Designing a minibinder against a YpoC-like protein

A histidine stands out from one helix of the target, with a tyrosine beside it and a phenylalanine on a neighbouring helix. Arginines, glutamates and a lysine surround these rings, giving a site that is both aromatic and charged. The target is a YpoC-like domain-containing protein from Alkalihalophilus, possibly just one domain of it, and the binder is a helical miniprotein of 77 residues. None of these binders has been made or assayed, so every structure and every effect on binding is a prediction.

Target sequence: MKYSLPSNFRCEPFYNRSQSIVICSDDKPFERRLLSSYFYYDITEEERPWENPASFLPQMFVLWREREAELRSFFQKRDGKNGRMLMIAMTAVFIDALFWLNKKKVGQLQDIEAAAARLKHKPVNIEERLRFILIKPESYHSFTQLRALMNELEKLTARSKAMGEL

Starting binder: MSKEEKKIIQKFFDSLAIEGVDEFLDMMEKRGYSSEEAVEILEEFVEDFKKKEPFEKEVIKDQEKFLKKLKKEAKKR

The two are predicted to dock like this:
Amino acid sequence: MKYSLPSNFRCEPFYNRSQSIVICSDDKPFERRLLSSYFYYDITEEERPWENPASFLPQMFVLWREREAELRSFFQKRDGKNGRMLMIAMTAVFIDALFWLNKKKVGQLQDIEAAAARLKHKPVNIEERLRFILIKPESYHSFTQLRALMNELEKLTARSKAMGEL
Amino acid sequence: MSKEEKKIIQKFFDSLAIEGVDEFLDMMEKRGYSSEEAVEILEEFVEDFKKKEPFEKEVIKDQEKFLKKLKKEAKKR
């Protein structure tokens, strides 16, 4: 099944503003869907992961650890094209994990930094830190920031689980 | 140093992993800067970054580590 890309998701760096296309519903594993079609579950509402984040967030942190090593390799090689592509994908994964932890889907990408700042469970200064990444995802400094945000999000997730809130 | 050259050097620094100190020194030497000048320029970049991006604390820590390594390697040259 094919889904039209909603206009409220046509935001750089994830999608072009002129892009009219197209998320394919197929039998891909969870992790591959996240990497190939940014915000797939928020757009299609398949599985509705924000309703049971405990079932999905651990896989996303495993995915991050694997792709973090790959990103490090791309930056060491100065492979800017592949580094940028994977940074964008993993930033989308971070945003999904952050919102799903708060039991919310991502509803739009416009002003996503401000929307993140309104969440109950979030890294400190999330608006400025996320904006920093989105402006220049190919920068090694953006990779440093995403690593910090992922570590903080994993700690927030563990705390929520320990307190019975997840 | 011209505004344009500053941008080129900044962009190169922004592309480097923490292990890229020797690459930075090599690039600066090719552009006609001494190792001491390379350190001074990077010190300016780090200080400017701190003023513009105070919320990027982990990035600032990485840049300071890079600068510390740069100072050590510059003395060997």
């Amino acid at each position: 099944m094919k889904y039209s890309l909603p206009s409220n998701f046509r935001c750089e760096p994830f999608y072009n503003r002129s892009q009219s296309i197209v998320i394919c519903s197929d039998d891909k594993p969870f992790e591959r869907r996240l990497l190939s079609s940014y915000f797939y579950y928020d757009i299609t509402e398949e599985e509705r992961p924000w309703e049971n984040p405990a079932s999905f967030l651990p896989q996303m942190f495993v995915l991050w650890r694997e792709r973090e090593a790959e990103l490090r390799s791309f930056f060491q090689k100065r492979d800017g094209k592949n580094g940028r592509m994977l940074m964008i994908a993993m930033t989308a994964v971070f945003i999904d994990a952050l919102f799903w932890l708060n039991k919310k889907k991502v509803g739009q990408l416009q002003d996503i930094e401000a929307a993140a700042a309104r969440l109950k469970h979030k890294p400190v200064n999330i608006e400025e830190r996320l904006r920093f990444i989105l402006i220049k995802p190919e920068s090694y400094h953006s990779f440093t920031q995403l690593r910090a945000l992922m570590n903080e999000l994993e700690k927030l997730t563990a705390r929520s689980k320990a307190m019975g809130e997840l | 140093m011209s505004k344009e050259e500053k941008k080129i050097i900044q962009k190169f620094f922004d592309s480097l992993a923490i292990e890229g100190v020797d690459e930075f020194l090599d690039m600066m030497e090719k552009r006609g800067y001494s190792s001491e000048e390379a350190v001074e320029i990077l010190e300016e970049f780090v200080e400017d970054f701190k003023k513009k991006e105070p919320f990027e604390k982990e990035v600032i820590k990485d840049q300071e580590k890079f600068l510390k390594k740069l100072k050590k390697e510059a003395k060997k040259r």

The histidine is the target's H141, the tyrosine Y140 and the phenylalanine F132. The binder lays the end of its first helix and the following loop against Y140 and H141, while its third helix and the loop after it meet F132. Its fourth helix runs along the target's H141, T144 and A148. Each variant carries a single substitution in the binder and is compared with the running best, which at first is the starting design.

A17G removes the methyl group of a binder loop alanine that rests on the target's Y140. The variant is expected to be a much weaker binder, and no reliable complex emerges for it. Glycine probably costs both the small hydrophobic contact and some of the loop's rigidity.

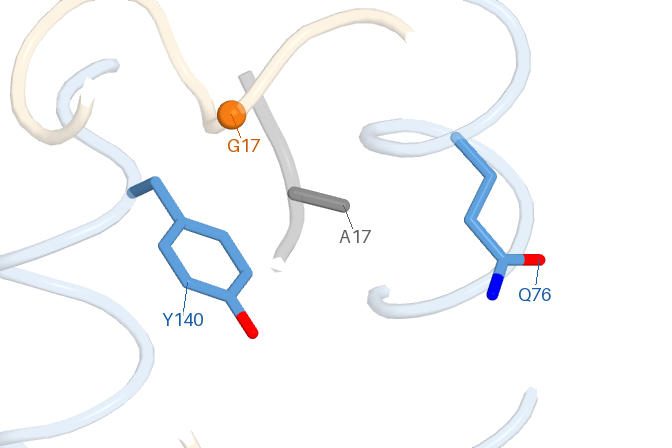
A17G near the target's Q76 and Y140, with the old side chain in gray, the new one in orange and target residues in blue. Each close-up shows one of several predicted models, with close polar atoms joined by dashes; only those that persist from model to model count as bonds in the text.

E56R reverses the charge of a glutamate in the loop before the binder's fourth helix, where it lies against the target's F132 and hydrogen bonds to Q145. Computed binding goes down sharply, leaving the binder's placement uncertain. The target's R129 is close by, so repulsion between the two arginines is a plausible cause.

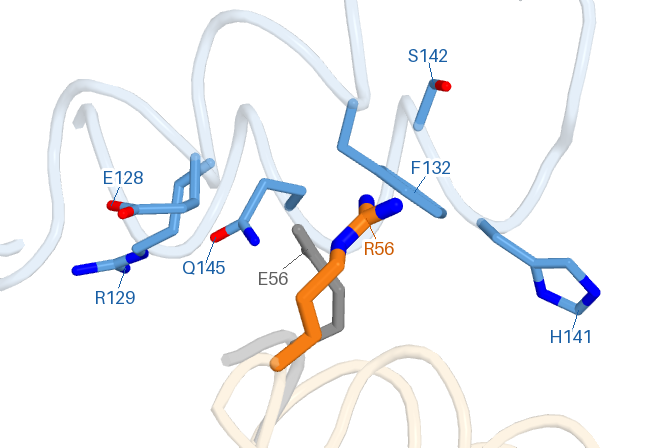
E56R among the target's E128, R129, F132 and Q145.

A17H puts an imidazole ring in place of the alanine that contacts the target's Y140. This variant scores below the running best. The histidine still meets Y140 and also reaches the target's Q76, but the added contact brings no benefit. Taken with the glycine result, this suggests a snug position that suits a methyl group.

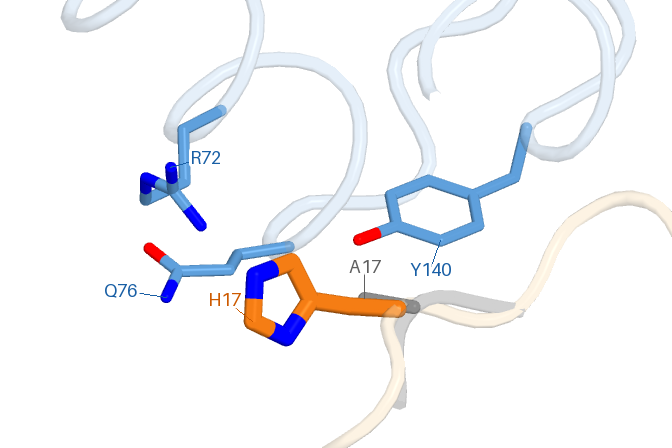
A17H with the target's R72, Q76 and Y140.

Next door in the same binder loop, I18M exchanges an isoleucine that only grazes the target's Y140 for a flexible, unbranched methionine. Predicted affinity is far lower, and the complex cannot be modelled with confidence. So faint a contact does not explain the loss; the isoleucine may instead help shape the loop.

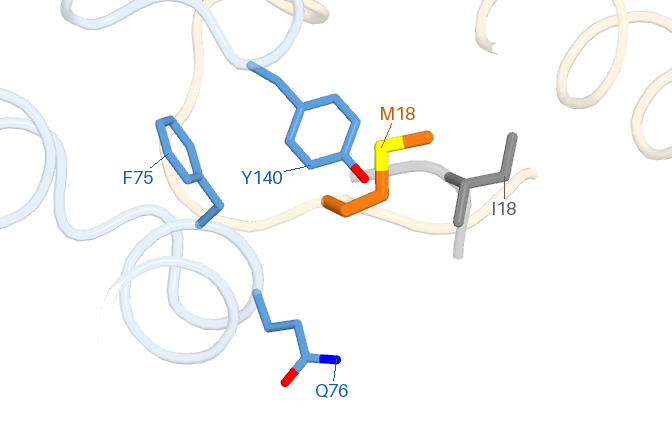
I18M near the target's F75, Q76 and Y140.

E56L replaces the binder glutamate that touches the target's F132 and Q145 with a hydrophobic leucine. The substitution is predicted to strengthen binding, and this variant becomes the running best, so L56 is carried forward. The leucine gives up the hydrogen bond to Q145 and packs against the target's R129 and F132. Elsewhere, the backbone of binder F13 gains a hydrogen bond to the target's H141, while binder D14 loses its hold on that histidine. An aromatic ring and the aliphatic stem of an arginine make a fairly greasy surface, which likely suits leucine better than either charged residue.

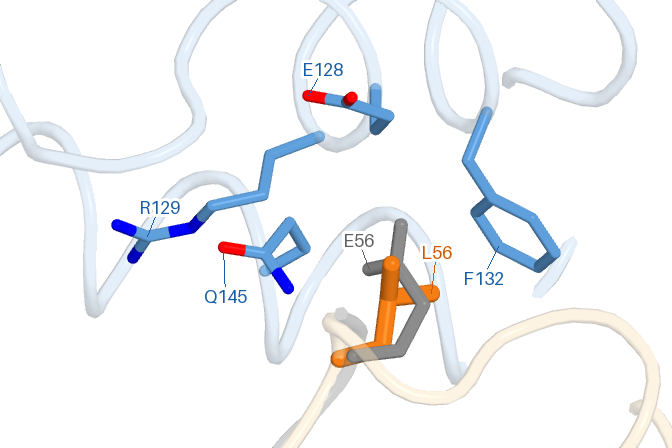
E56L with the target's E128, R129, F132 and Q145.

In the binder's fourth helix, E58A trims a glutamate that leans on the target's A148. Computed binding falls steeply, with no dependable docking arrangement. Alanine is a good helix former, so the missing reach or negative charge is a likelier culprit than damage to the helix.

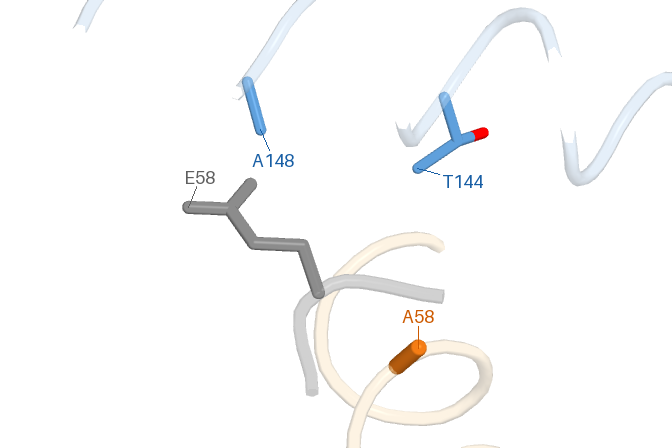
E58A opposite the target's T144 and A148.

I18S puts a small polar serine where the binder's isoleucine now brushes the target's R72 and Y140. This variant scores far below the running best and has no convincing bound model. Serine and methionine differ greatly in size and polarity, but both lack isoleucine's branched hydrocarbon shape, which may be what the loop needs.

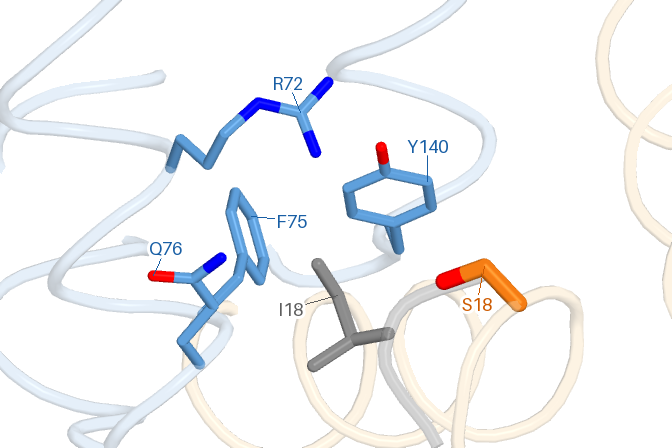
I18S near the target's R72, F75, Q76 and Y140.

F49S takes the ring off a phenylalanine in the binder's third helix that contacts both F132 and H141 of the target. It is predicted to weaken binding greatly, and the binder finds no well-defined position. The phenylalanine probably fills the space between the two target rings, where serine would leave a cavity.

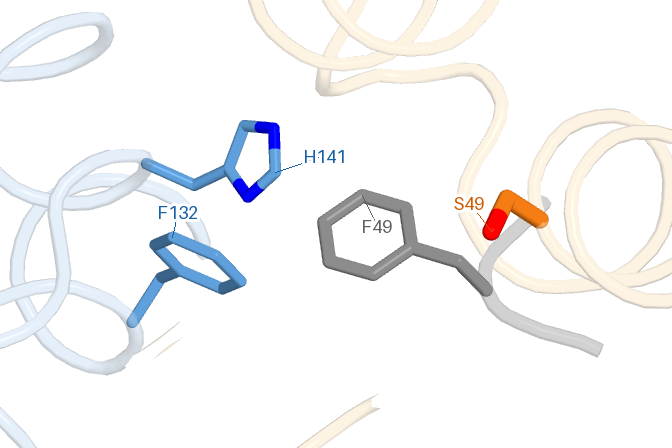
F49S beside the target's F132 and H141.

L16N swaps a binder loop leucine, which sits against the target's H141, for a polar residue of similar size. Predicted affinity is lower. The asparagine leaves H141, packs on the target's F75 and Y140, and hydrogen bonds to the backbone of F75. Meanwhile binder F13 loses its backbone hydrogen bond to H141, and binder E53 comes away from the target's F132. The new contacts seem to be bought by loosening the centre of the interface.

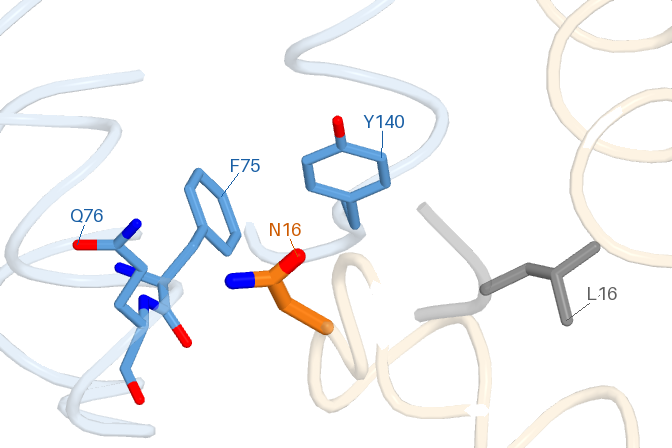
L16N with the target's F75, Q76 and Y140.

E58N turns the binder glutamate on the target's A148 into a shorter, neutral amide. The variant is expected to be a weaker binder. The asparagine hydrogen bonds to the target's Q145 but no longer packs on A148. A polar group may explain why it fares less badly than alanine, though neither supplies glutamate's length and charge.

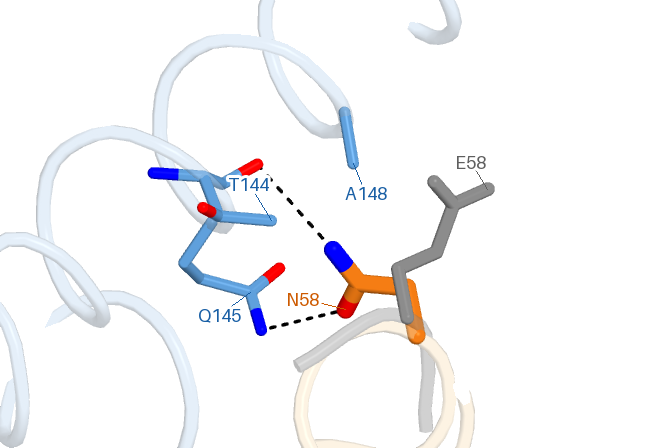
E58N opposite the target's T144, Q145 and A148.

F13A shortens a phenylalanine in the binder's first helix whose backbone hydrogen bonds to the target's H141. Computed binding goes down a long way, and no trustworthy complex is found. Alanine has the same backbone atoms, so the ring presumably matters through packing that holds this end of the helix in place.

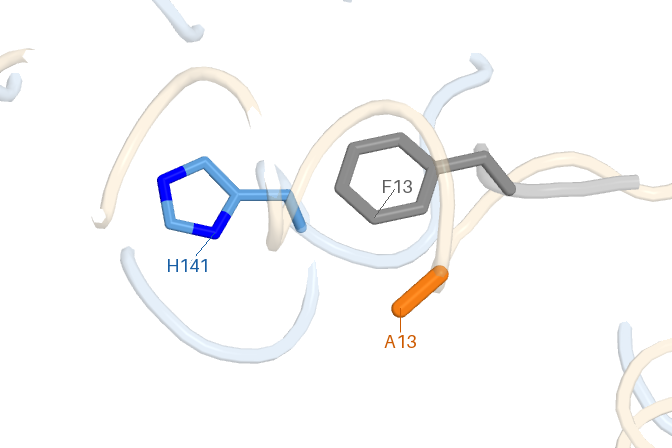
F13A next to the target's H141.

D62E adds one methylene to an aspartate in the binder's fourth helix that now makes only glancing contact with the target's T144 and R147. Predicted affinity is higher, and the variant takes over as the running best, carrying both L56 and E62. The glutamate forms a salt bridge with R147. Since the charge is unchanged, the gain probably comes from reach, perhaps helped by glutamate's greater preference for helices.

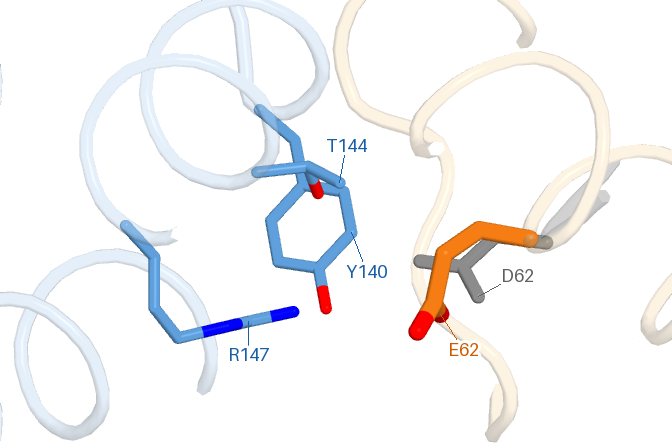
D62E with the target's Y140, T144 and R147.

E53M replaces a binder loop glutamate that lies on the target's F132 with an uncharged methionine. The variant scores well below the running best, and its binding mode is unresolved. A hydrophobic side chain would seem a natural partner for that ring, so the contact alone does not account for the result.

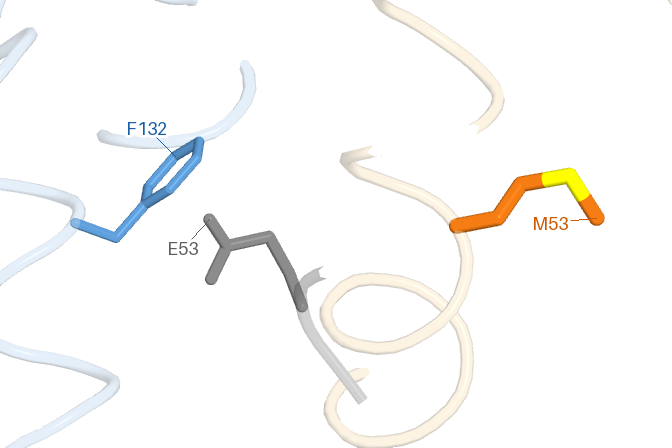
E53M beside the target's F132.

In the same binder loop, F55I substitutes isoleucine for a phenylalanine that covers the target's N125 and E128. This is expected to be a far weaker binder, with no credible docked structure. Hydrophobicity alone appears insufficient here, perhaps because a short, branched side chain cannot cover the surface that a flat ring does.

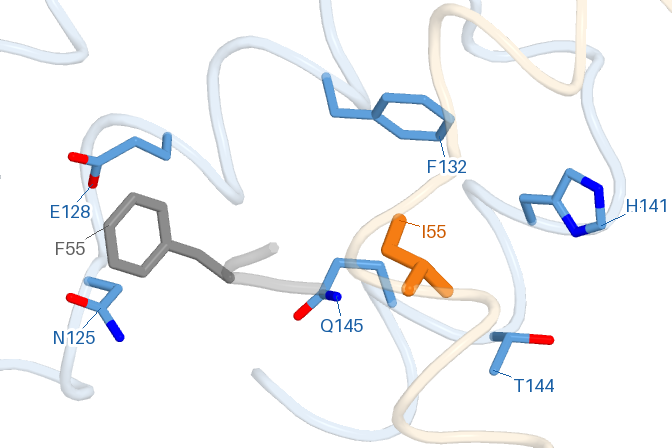
F55I with the target's N125, E128 and F132.

S15A removes the hydroxyl from a serine at the end of the binder's first helix, which hydrogen bonds to the target's R78. Predicted affinity drops heavily, and the model no longer settles on an interface. Alanine has no side-chain acceptor to offer the arginine, and that bond may help anchor this edge of the site.

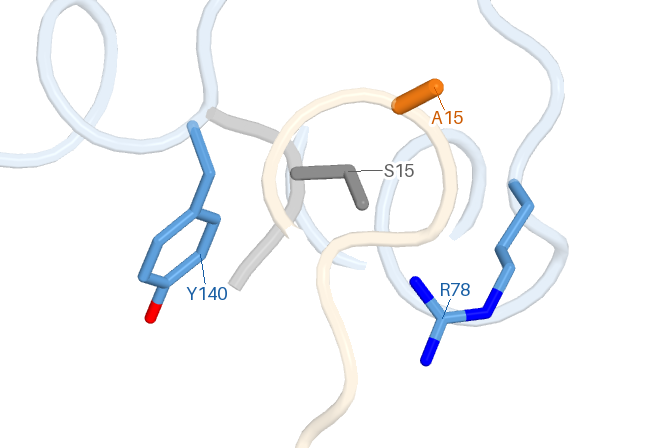
S15A near the target's R78 and Y140.

D14E lengthens an aspartate in the binder's first helix that packs on the target's K136 and forms a salt bridge with it, while its backbone hydrogen bonds to the target's S139 and to the backbone of Y140. The substitution is predicted to weaken binding severely, leaving no firm picture of the complex. Unlike the aspartate at binder position 62, this one already reaches its partner, so extra length probably disturbs a close-fitting network.

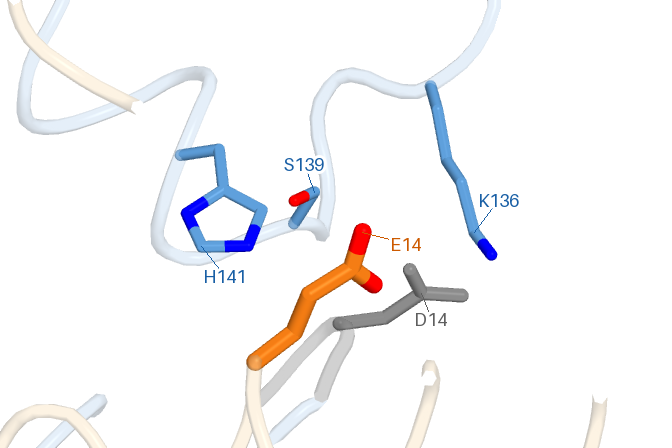
D14E with the target's K136, S139 and H141.

E53F puts an aromatic ring in place of the binder glutamate resting on the target's F132. Computed binding goes down markedly. The new phenylalanine does pack on F132, so the contacts give no clear explanation. Both it and methionine remove the carboxylate, which may be needed to keep the loop solvated or to complement nearby positive charge.

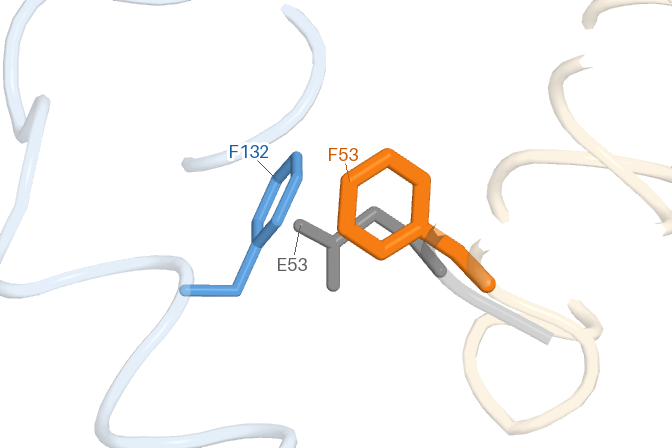
E53F beside the target's F132.

E19V introduces a valine at a binder loop glutamate that has no persistent contact with the target. The variant scores below the running best. The valine just skims the target's R78, and binder I18 settles onto the target's F75 and Y140. However, binder D14 loses its backbone hydrogen bond with Y140, and binder V59 its packing on the target's Q145. The loop probably shifts, gaining peripheral packing at the expense of better contacts.

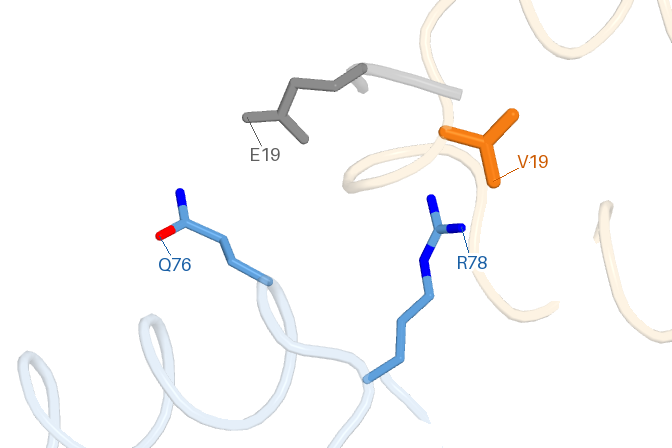
E19V near the target's Q76 and R78.

The best design overall is E56L+D62E. It is expected to be a much stronger binder than the starting design, and its interface is modelled with confidence.

Final binder: MSKEEKKIIQKFFDSLAIEGVDEFLDMMEKRGYSSEEAVEILEEFVEDFKKKEPFLKEVIKEQEKFLKKLKKEAKKR

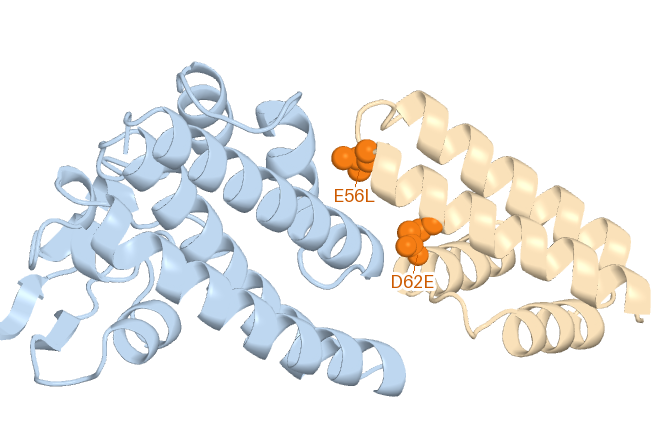
The whole final complex, with the target in pale blue, the binder in pale orange and the side chains that differ from the start as orange spheres.

For this target, the predictions favor a hydrophobic centre around its F132 and H141. The binder provides this with an aromatic F49 and a leucine at 56, supported by the ring of F13 and by L16. Binder F55 lays another ring over the target's N125 and E128. Binder V59 and Q63 also contact the target's H141, the glutamine through a hydrogen bond, though neither was varied.

Around that centre, the predictions favor acidic and polar side chains of the proper length. The binder's short D14 pairs with the target's K136, its longer E62 with R147, and its S15 and the unvaried E23 with R78. Binder E58 forms a salt bridge with the target's R129 in the final model, and is preferred to alanine or asparagine despite lying near the like charge of the target's E152.

The predictions argue against a positive charge at binder position 56, hydrophobic replacements for E53, and smaller residues in place of the phenylalanines at 13, 49 and 55. They also favor leaving the binder loop from L16 to E19 intact, with its small A17 and branched I18, since every substitution tried there lowers computed binding, even those that add contacts.